# Stepwise substitutions in a nanobody against a tail assembly chaperone

The target is the tail assembly chaperone from Arequatrovirus: MASYSLDDIRAAADAKYSSTDITVDEKTTARLLNPLRLSKEKREELQGIQDRMDSEGVDQEALLAEAIMIVVDHPVKGKALLKAVAGDLAVLAQIFNTYIEGAQVGEASASAA

The starting nanobody, numbered sequentially like the target rather than by an antibody scheme: QVQLVESGGGLVQAGGSLRLSCAASESISSFNLMGWFRQAPGPEREFVATIGTFLGFRYYRNSVKGRFTISRDNAKNTVYLQMNNMKPEDTAVYYCAAAGSATFPDSEDYDYWGQGTQVTVSS

Modelled complex:
Amino acid sequence: MASYSLDDIRAAADAKYSSTDITVDEKTTARLLNPLRLSKEKREELQGIQDRMDSEGVDQEALLAEAIMIVVDHPVKGKALLKAVAGDLAVLAQIFNTYIEGAQVGEASASAA
Amino acid sequence: QVQLVESGGGLVQAGGSLRLSCAASESISSFNLMGWFRQAPGPEREFVATIGTFLGFRYYRNSVKGRFTISRDNAKNTVYLQMNNMKPEDTAVYYCAAAGSATFPDSEDYDYWGQGTQVTVSS
């Protein structure tokens, strides 16, 4: 019979669901939190972005920037990242590609096999 | 083994429309990106459009913006390319592609490819 302390479980979660760190400059790193480490409210906000992204005529750059502010650990660092990106859709898209790969979020593949 | 199967190609007159489908053998959310490339007679596949499978952001080659729309249906494991106001220069074999990792939007970054479907636009 295996027994695990809550601290052991927390440590395993921290190691498995790590953040994606984006270095903006010498002093600033924006940390994008793994989706499974977001609060329920933040996960619901992300779902709202997904729904809005499917609408016609959306400002994708603005929605991706909003998504960054949802997942970043600190708003000041998120704003610094967004300023450095300067609305470049390709860079915003690549940030999220990197974020998803690093987080290994596999919602639709939960039934591996 | 991931399989991508394109359908919907054919002959269309200039100004017409076609809709391509790409059915995946597994959930499309298991990839980071899905997209379309095309190859006319010549050495390289040309990027057309991509969709991020998590947030659904879409990115297009400049020459097709406003004419082509990429979309997805997660329930059917399918990505679509709606091609409107088609021009003779759109004539090519169209390939569906998917990437399982973070990549740039060029053909070297895509891990999985379909066999292609011919699209011909007559003047």

Every structure and binding outcome here is computed, and none has been measured.

## R58S

The binder's Arg58, in CDR2, hydrogen-bonds to the backbone of the target's Met53, and through its own backbone to target Gln60. Does R58S strengthen or weaken the complex?

It weakens it, by prediction, and the variant cannot be placed reliably. Serine is probably too short to reach Met53. The starting design remains the parent.

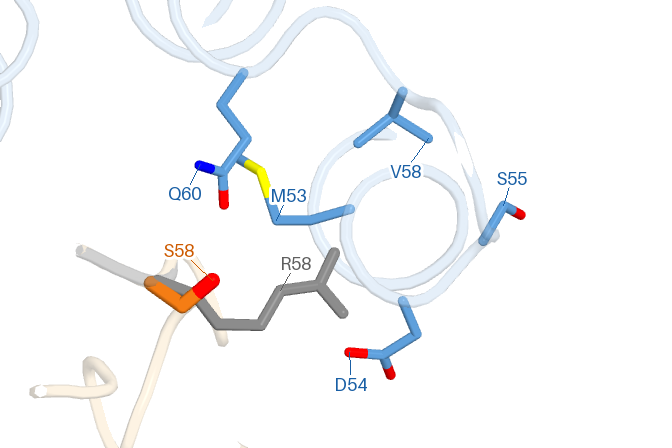
R58S overlaid on the parent's pose near target Met53 and Gln60, with the old side chain gray, the new one orange and target residues blue. The close-ups each come from a single predicted structure, whose polar contacts are dashed; only those that persist from model to model count as bonds in the text.

## F54Y + F104V

The binder's Phe54, in CDR2, rests against target Leu46 and Ile100, with a backbone hydrogen bond to Gln50. Its Phe104, in CDR3, grazes target Gln94. Is F54Y + F104V an upgrade or a downgrade?

A predicted downgrade, with no trustworthy pose, so both are dropped. A hydroxyl may sit badly among hydrophobic neighbours, but either substitution could be responsible.

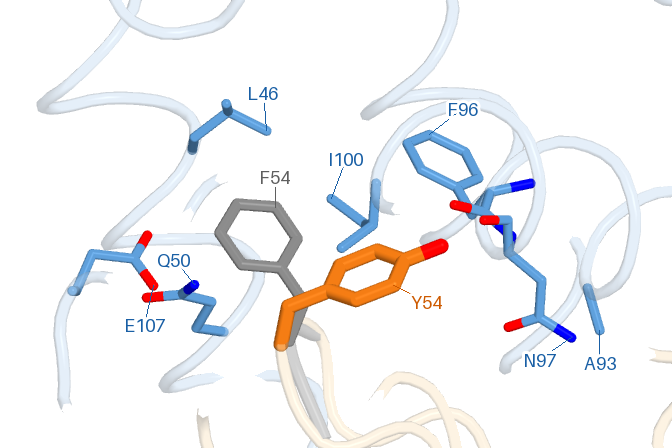
F54Y overlaid on the parent's pose, among target Leu46, Gln50, Phe96 and Ile100.

## F57Y

The binder's Phe57, in CDR2, lies against target Met53, Leu64 and Ala93. Is F57Y likely to gain or lose affinity?

It is predicted to gain, and becomes the parent. Tyr57 gives up Met53, keeps Leu64 and Ala93, and hydrogen-bonds to target Asn97. The binder's Phe54 also picks up target Tyr99, and its Leu55 picks up Leu64. Tyrosine seems to suit a spot where a hydrophobic patch meets a polar side chain.

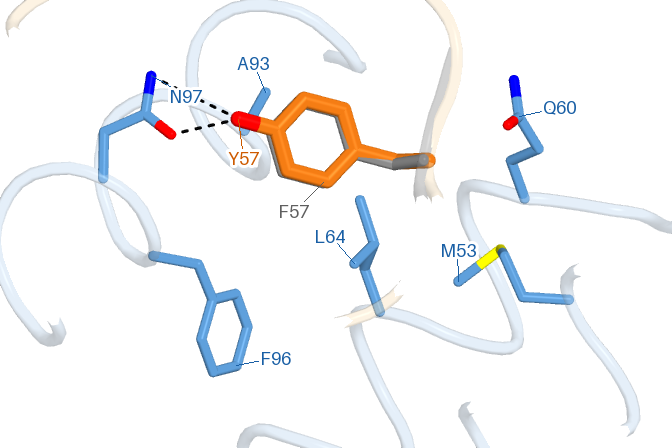
F57Y beside target Met53, Leu64, Ala93 and Asn97.

## N32W

In CDR1, the binder's Asn32 only brushes target Asn97, Ile100 and Glu101. Would you expect N32W to bind more tightly or more loosely than the parent?

Far more loosely, the prediction says, and no dependable pose emerges. Tryptophan is probably too bulky to fit against this target helix. Asn32 stays.

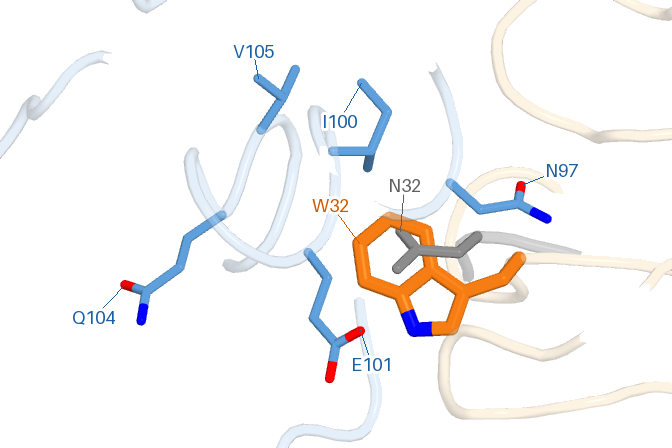
N32W near target Asn97, Ile100, Glu101 and Gln104.

## L55N + Y59V

In CDR2, the binder's Leu55 nestles against target Leu64 and Phe96, and its Tyr59 against Leu89. How would you characterise the effect of L55N + Y59V?

Strongly unfavourable: predicted binding suffers badly, the pose is uncertain, and neither is kept. Asparagine brings a polar amide to a hydrophobic patch, and valine has less reach than tyrosine. Either could account for the loss.

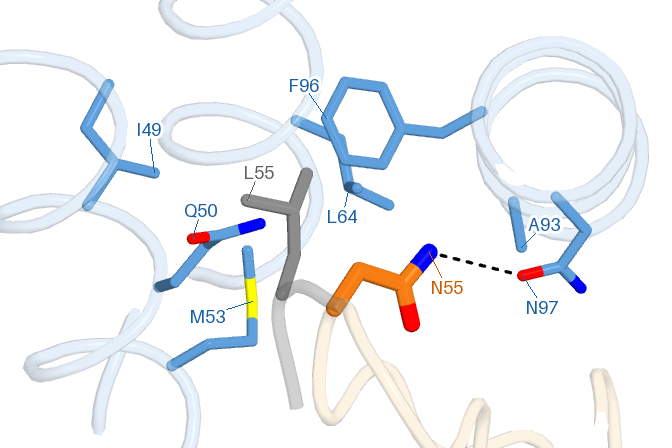
L55N near target Gln50, Met53, Leu64 and Phe96.

## N32V + T103K

The binder's Asn32 has only slight contact with target Asn97, Ile100 and Glu101, as does its CDR3 residue Thr103 with Gln94. Is N32V + T103K a gain-of-affinity pair?

Yes, predicted affinity improves greatly, and both enter the parent. Val32 fits snugly against those same target residues, the backbone of Lys103 hydrogen-bonds to Asn97, and the binder's Phe104 settles onto Gln94. Compact, nonpolar valine plausibly fills a space too tight for tryptophan, though the credit cannot be divided between the substitutions.

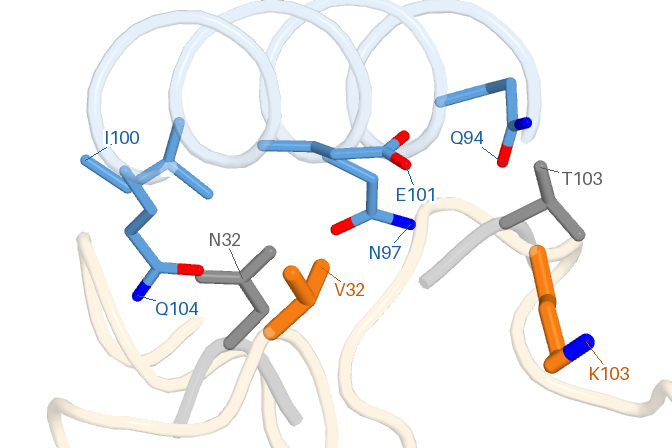
N32V + T103K with target Gln94, Asn97, Ile100 and Glu101.

## R58K

The binder's Arg58 now hydrogen-bonds to the backbones of target Met53 and Ser55, and through its own backbone to Gln60. Does R58K strengthen or weaken the complex?

It does neither in the prediction, so the parent keeps arginine. Lys58 retains the bonds to Met53 and Gln60 but not Ser55. Another long, positively charged donor apparently does the same job.

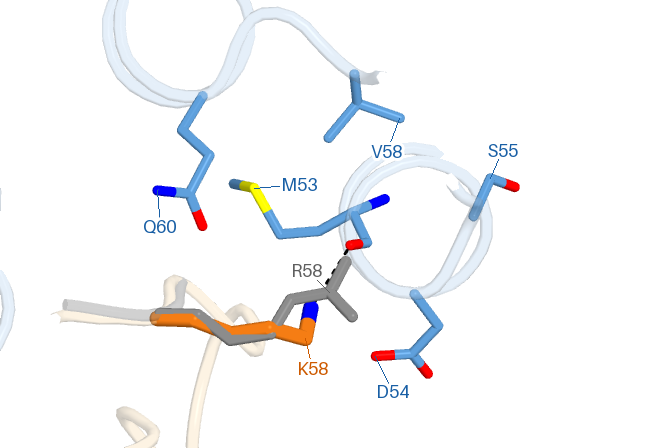
R58K beside target Met53, Ser55 and Gln60.

## F104R

The binder's Phe104 leans on target Gln94 and makes a backbone hydrogen bond to it. Is F104R an upgrade or a downgrade?

Neither; it is a predicted sideways move and is not adopted. Arg104 merely skims Gln94, while the binder's Phe54 gains contact with target Leu46. The ring at 104 appears dispensable.

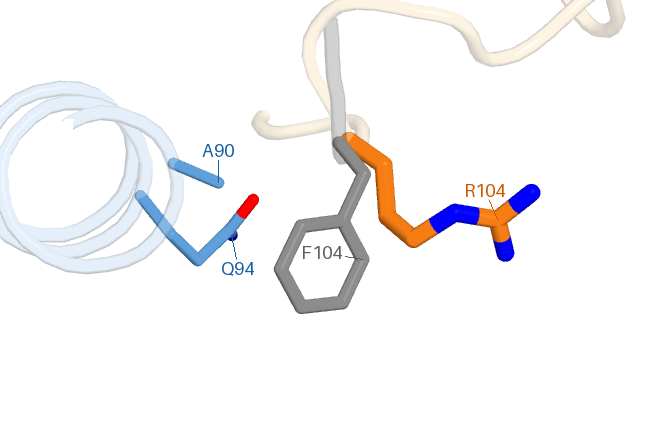
F104R near target Ala90 and Gln94.

## R58N

The binder's Arg58 still reaches the backbones of target Met53 and Ser55, with its own backbone bonded to Gln60. Is R58N likely to gain or lose affinity?

It is predicted to lose, and is discarded. Asn58 bonds to Gln60 through both side chain and backbone, but lets go of Met53 and Ser55. The binder's Phe54 trades target Phe96 for Leu46. Taken with serine and lysine, this suggests that the position needs length, positive charge or both.

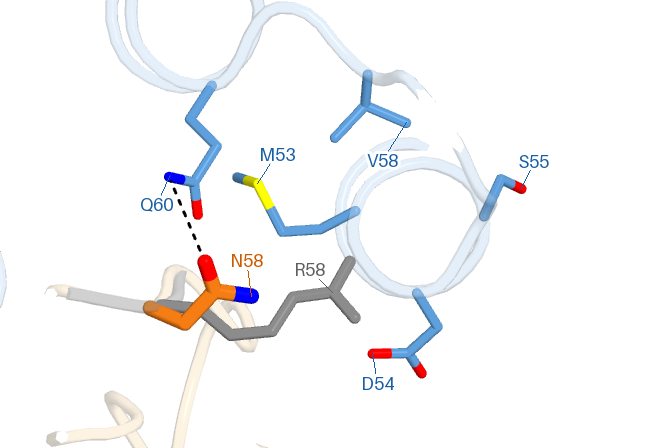
R58N with target Met53, Ser55 and Gln60.

## F31Y

The binder's Phe31, in CDR1, makes glancing contact with target Gln104. Would you expect F31Y to bind more tightly or more loosely than the parent?

Neither; it is computed to bind about as well, and the parent stands. Tyr31 is equally peripheral, so its hydroxyl probably finds no partner. The binder's Phe54 gains target Leu46, again without evident benefit.

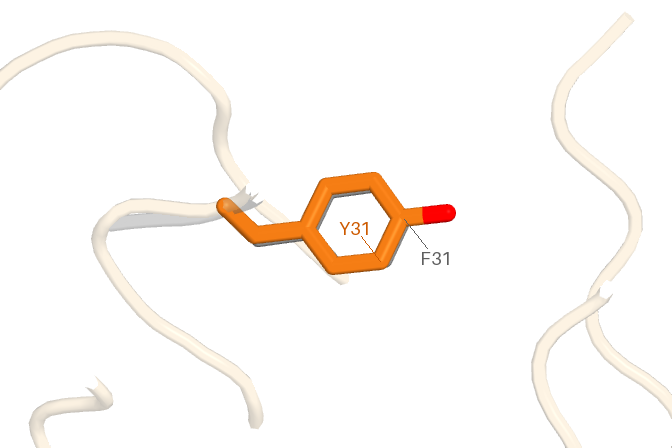
F31Y, with no target residue close enough to be drawn.

## S30D

Next door in CDR1, the binder's Ser30 also just skims target Gln104. How would you characterise the effect of S30D?

Neutral: predicted binding is essentially unaltered, and serine stays. Asp30 remains at the fringe, where its charge can presumably face water. The binder's Phe54 once more picks up target Leu46.

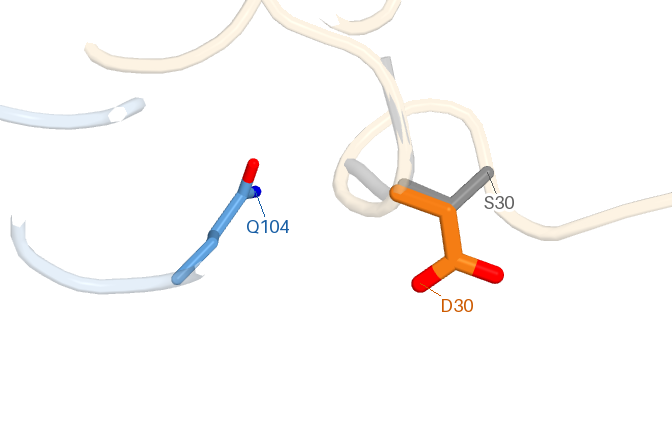
S30D near target Gln104.

## Y57F

The binder's Tyr57 sits against target Leu64 and Ala93 and hydrogen-bonds to Asn97. Is Y57F a gain-of-affinity substitution?

No, it reduces predicted affinity, so tyrosine stays. Phe57 regains Met53 but cannot bond to Asn97. The binder's Val32 loses target Ile100, and its Phe54 loses Phe96 and Tyr99 while gaining Leu46. Tyrosine is now favoured in two backgrounds, suggesting that its hydroxyl helps seat the surrounding loops.

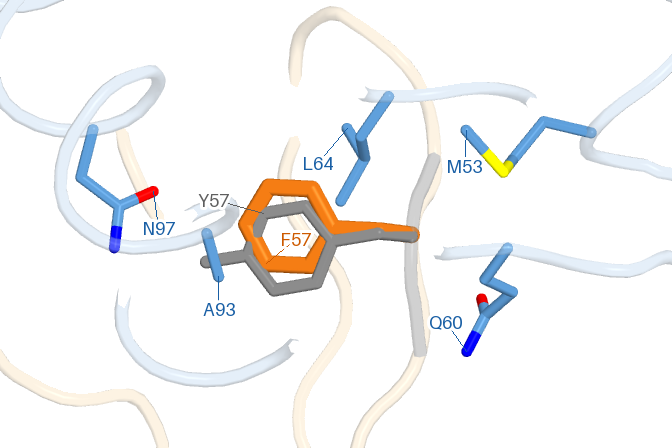
Y57F among target Met53, Leu64, Ala93 and Asn97.

## L33H

The binder's Leu33, in CDR1, presses against target Asn97. Does L33H strengthen or weaken the complex?

It strengthens the modelled complex, and becomes the parent. His33 keeps that contact. Asn97 now also meets the binder's Tyr57 more closely, and forms a hydrogen bond with the backbone of Ala102 instead of Lys103. The binder's Phe54 gains target Leu46. A polar ring may suit Asn97's amide better than leucine does, although histidine shows no hydrogen bond of its own.

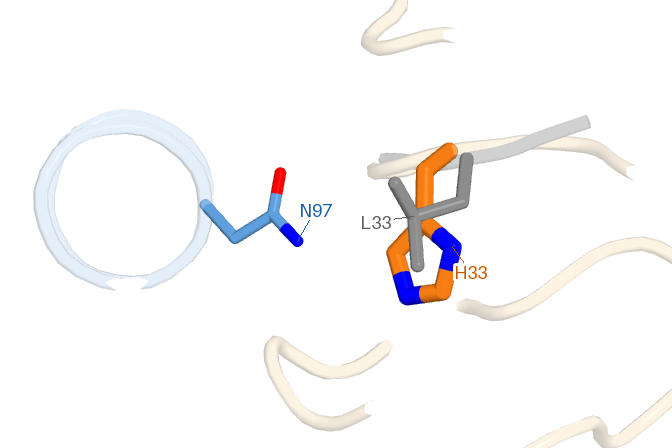
L33H beside target Asn97.

## G100R

The binder's Gly100, in CDR3, lies just within reach of target Glu101. Is G100R an upgrade or a downgrade?

Neither; the prediction is a sideways move, and glycine is retained. Arg100 hardly meets Glu101 and forms no salt bridge. An opposite charge nearby seems to offer little unless the geometry brings the groups together.

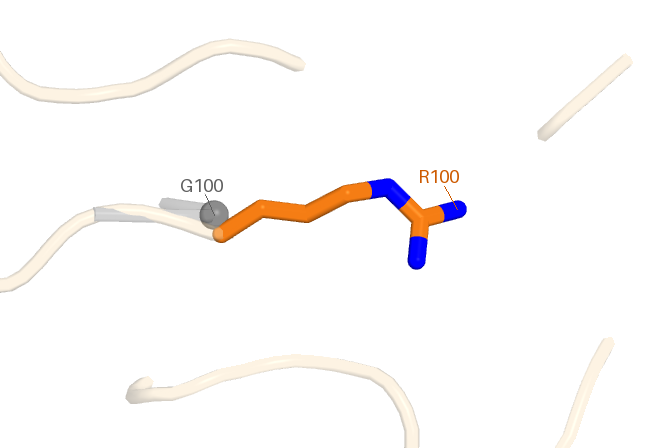
G100R, with no target residue near enough to be shown.

## G56D

In CDR2, the binder's Gly56 lightly touches target Met53 and Gln60. Is G56D likely to gain or lose affinity?

It is predicted to lose heavily, with no reliable pose, and is rejected. Such light contacts do not explain the result. The loop may need glycine's backbone freedom, or aspartate may crowd the target and repel its nearby Asp54.

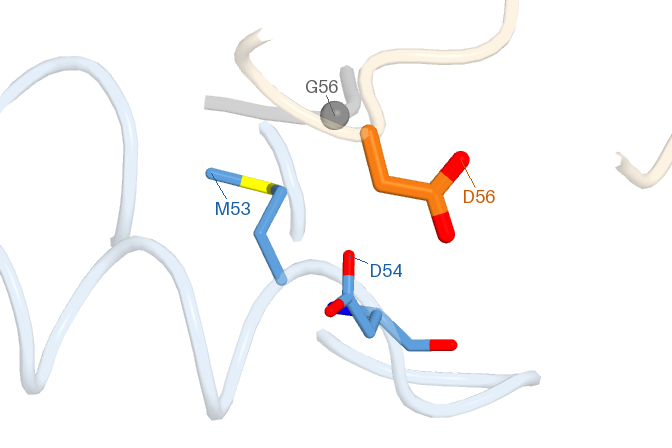
G56D near target Met53 and Asp54.

## V32Y + R58N

The binder's Val32 fits against target Asn97, Ile100 and Glu101, while its Arg58 bonds to the backbone of Met53 and, through its own backbone, to Gln60. Would you expect V32Y + R58N to bind more tightly or more loosely than the parent?

Far more loosely, by prediction, with the pose left in doubt. Neither is kept. R58N was already unfavourable alone in an earlier parent, and tyrosine may add crowding at 32, as tryptophan seemed to.

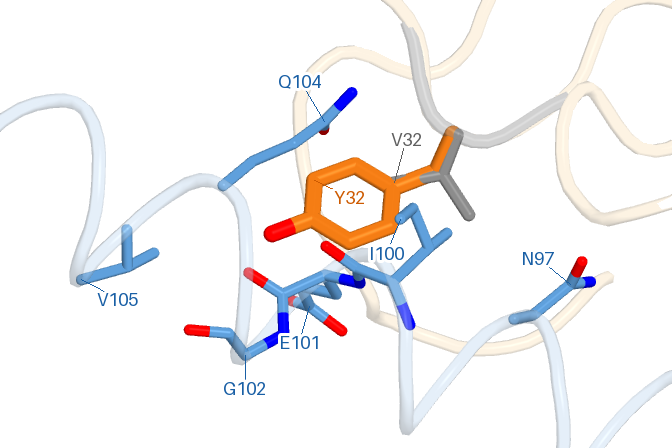
V32Y overlaid on the parent's pose near target Asn97, Ile100 and Glu101.

## A102Q

The binder's Ala102, in CDR3, tucks against target Asn97 and Thr98, and its backbone hydrogen-bonds to Asn97 and Glu101. How would you characterise the effect of A102Q?

Unfavourable: predicted binding suffers, and alanine stays. Gln102 keeps the same contacts, so they do not explain the loss. Perhaps confining a longer polar side chain costs something that no new bond repays.

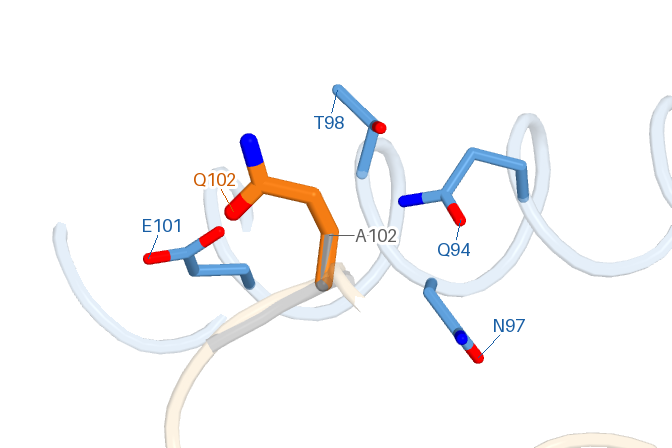
A102Q with target Gln94, Asn97, Thr98 and Glu101.

## The resulting design

The best design carries N32V + L33H + F57Y + T103K. It has a confidently modelled interface and is predicted to bind far better than the start.

Its sequence is: QVQLVESGGGLVQAGGSLRLSCAASESISSFVHMGWFRQAPGPEREFVATIGTFLGYRYYRNSVKGRFTISRDNAKNTVYLQMNNMKPEDTAVYYCAAAGSAKFPDSEDYDYWGQGTQVTVSS

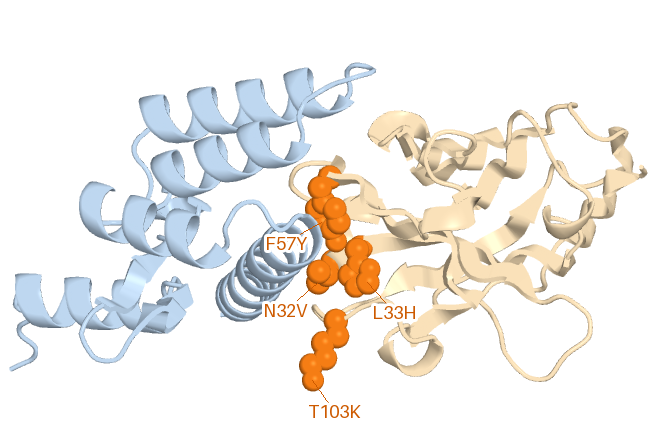
The final complex, with the target pale blue, the binder pale orange and the side chains that differ from the start as orange spheres.

## What does this target want from a binder?

The predictions favour hydrophobic CDR2 side chains over the target's helical surface. The binder's Phe54 covers target Leu46, Phe96, Tyr99 and Ile100, its Leu55 covers Leu64 and Phe96, and its Tyr59 covers Leu89 and Ala90. These positions were changed only in pairs, so their individual needs are less certain.

They also favour surrounding the target's Asn97 with a hydrogen-bonding tyrosine at binder position 57, histidine at 33 and a small alanine at 102. Valine at 32 fits here too, though its predicted gain is shared with Lys103. At 58, arginine or lysine can reach the backbone of target Met53. The binder's framework Arg72 forms a salt bridge with target Asp54, but was never varied.

The predictions disfavour large aromatics at binder position 32, aspartate in place of Gly56, short neutral side chains at 58 and glutamine at 102. The single substitutions tried at 30, 31, 100 and 104 make little predicted difference, but light contact is no guarantee of tolerance, as positions 32 and 56 show.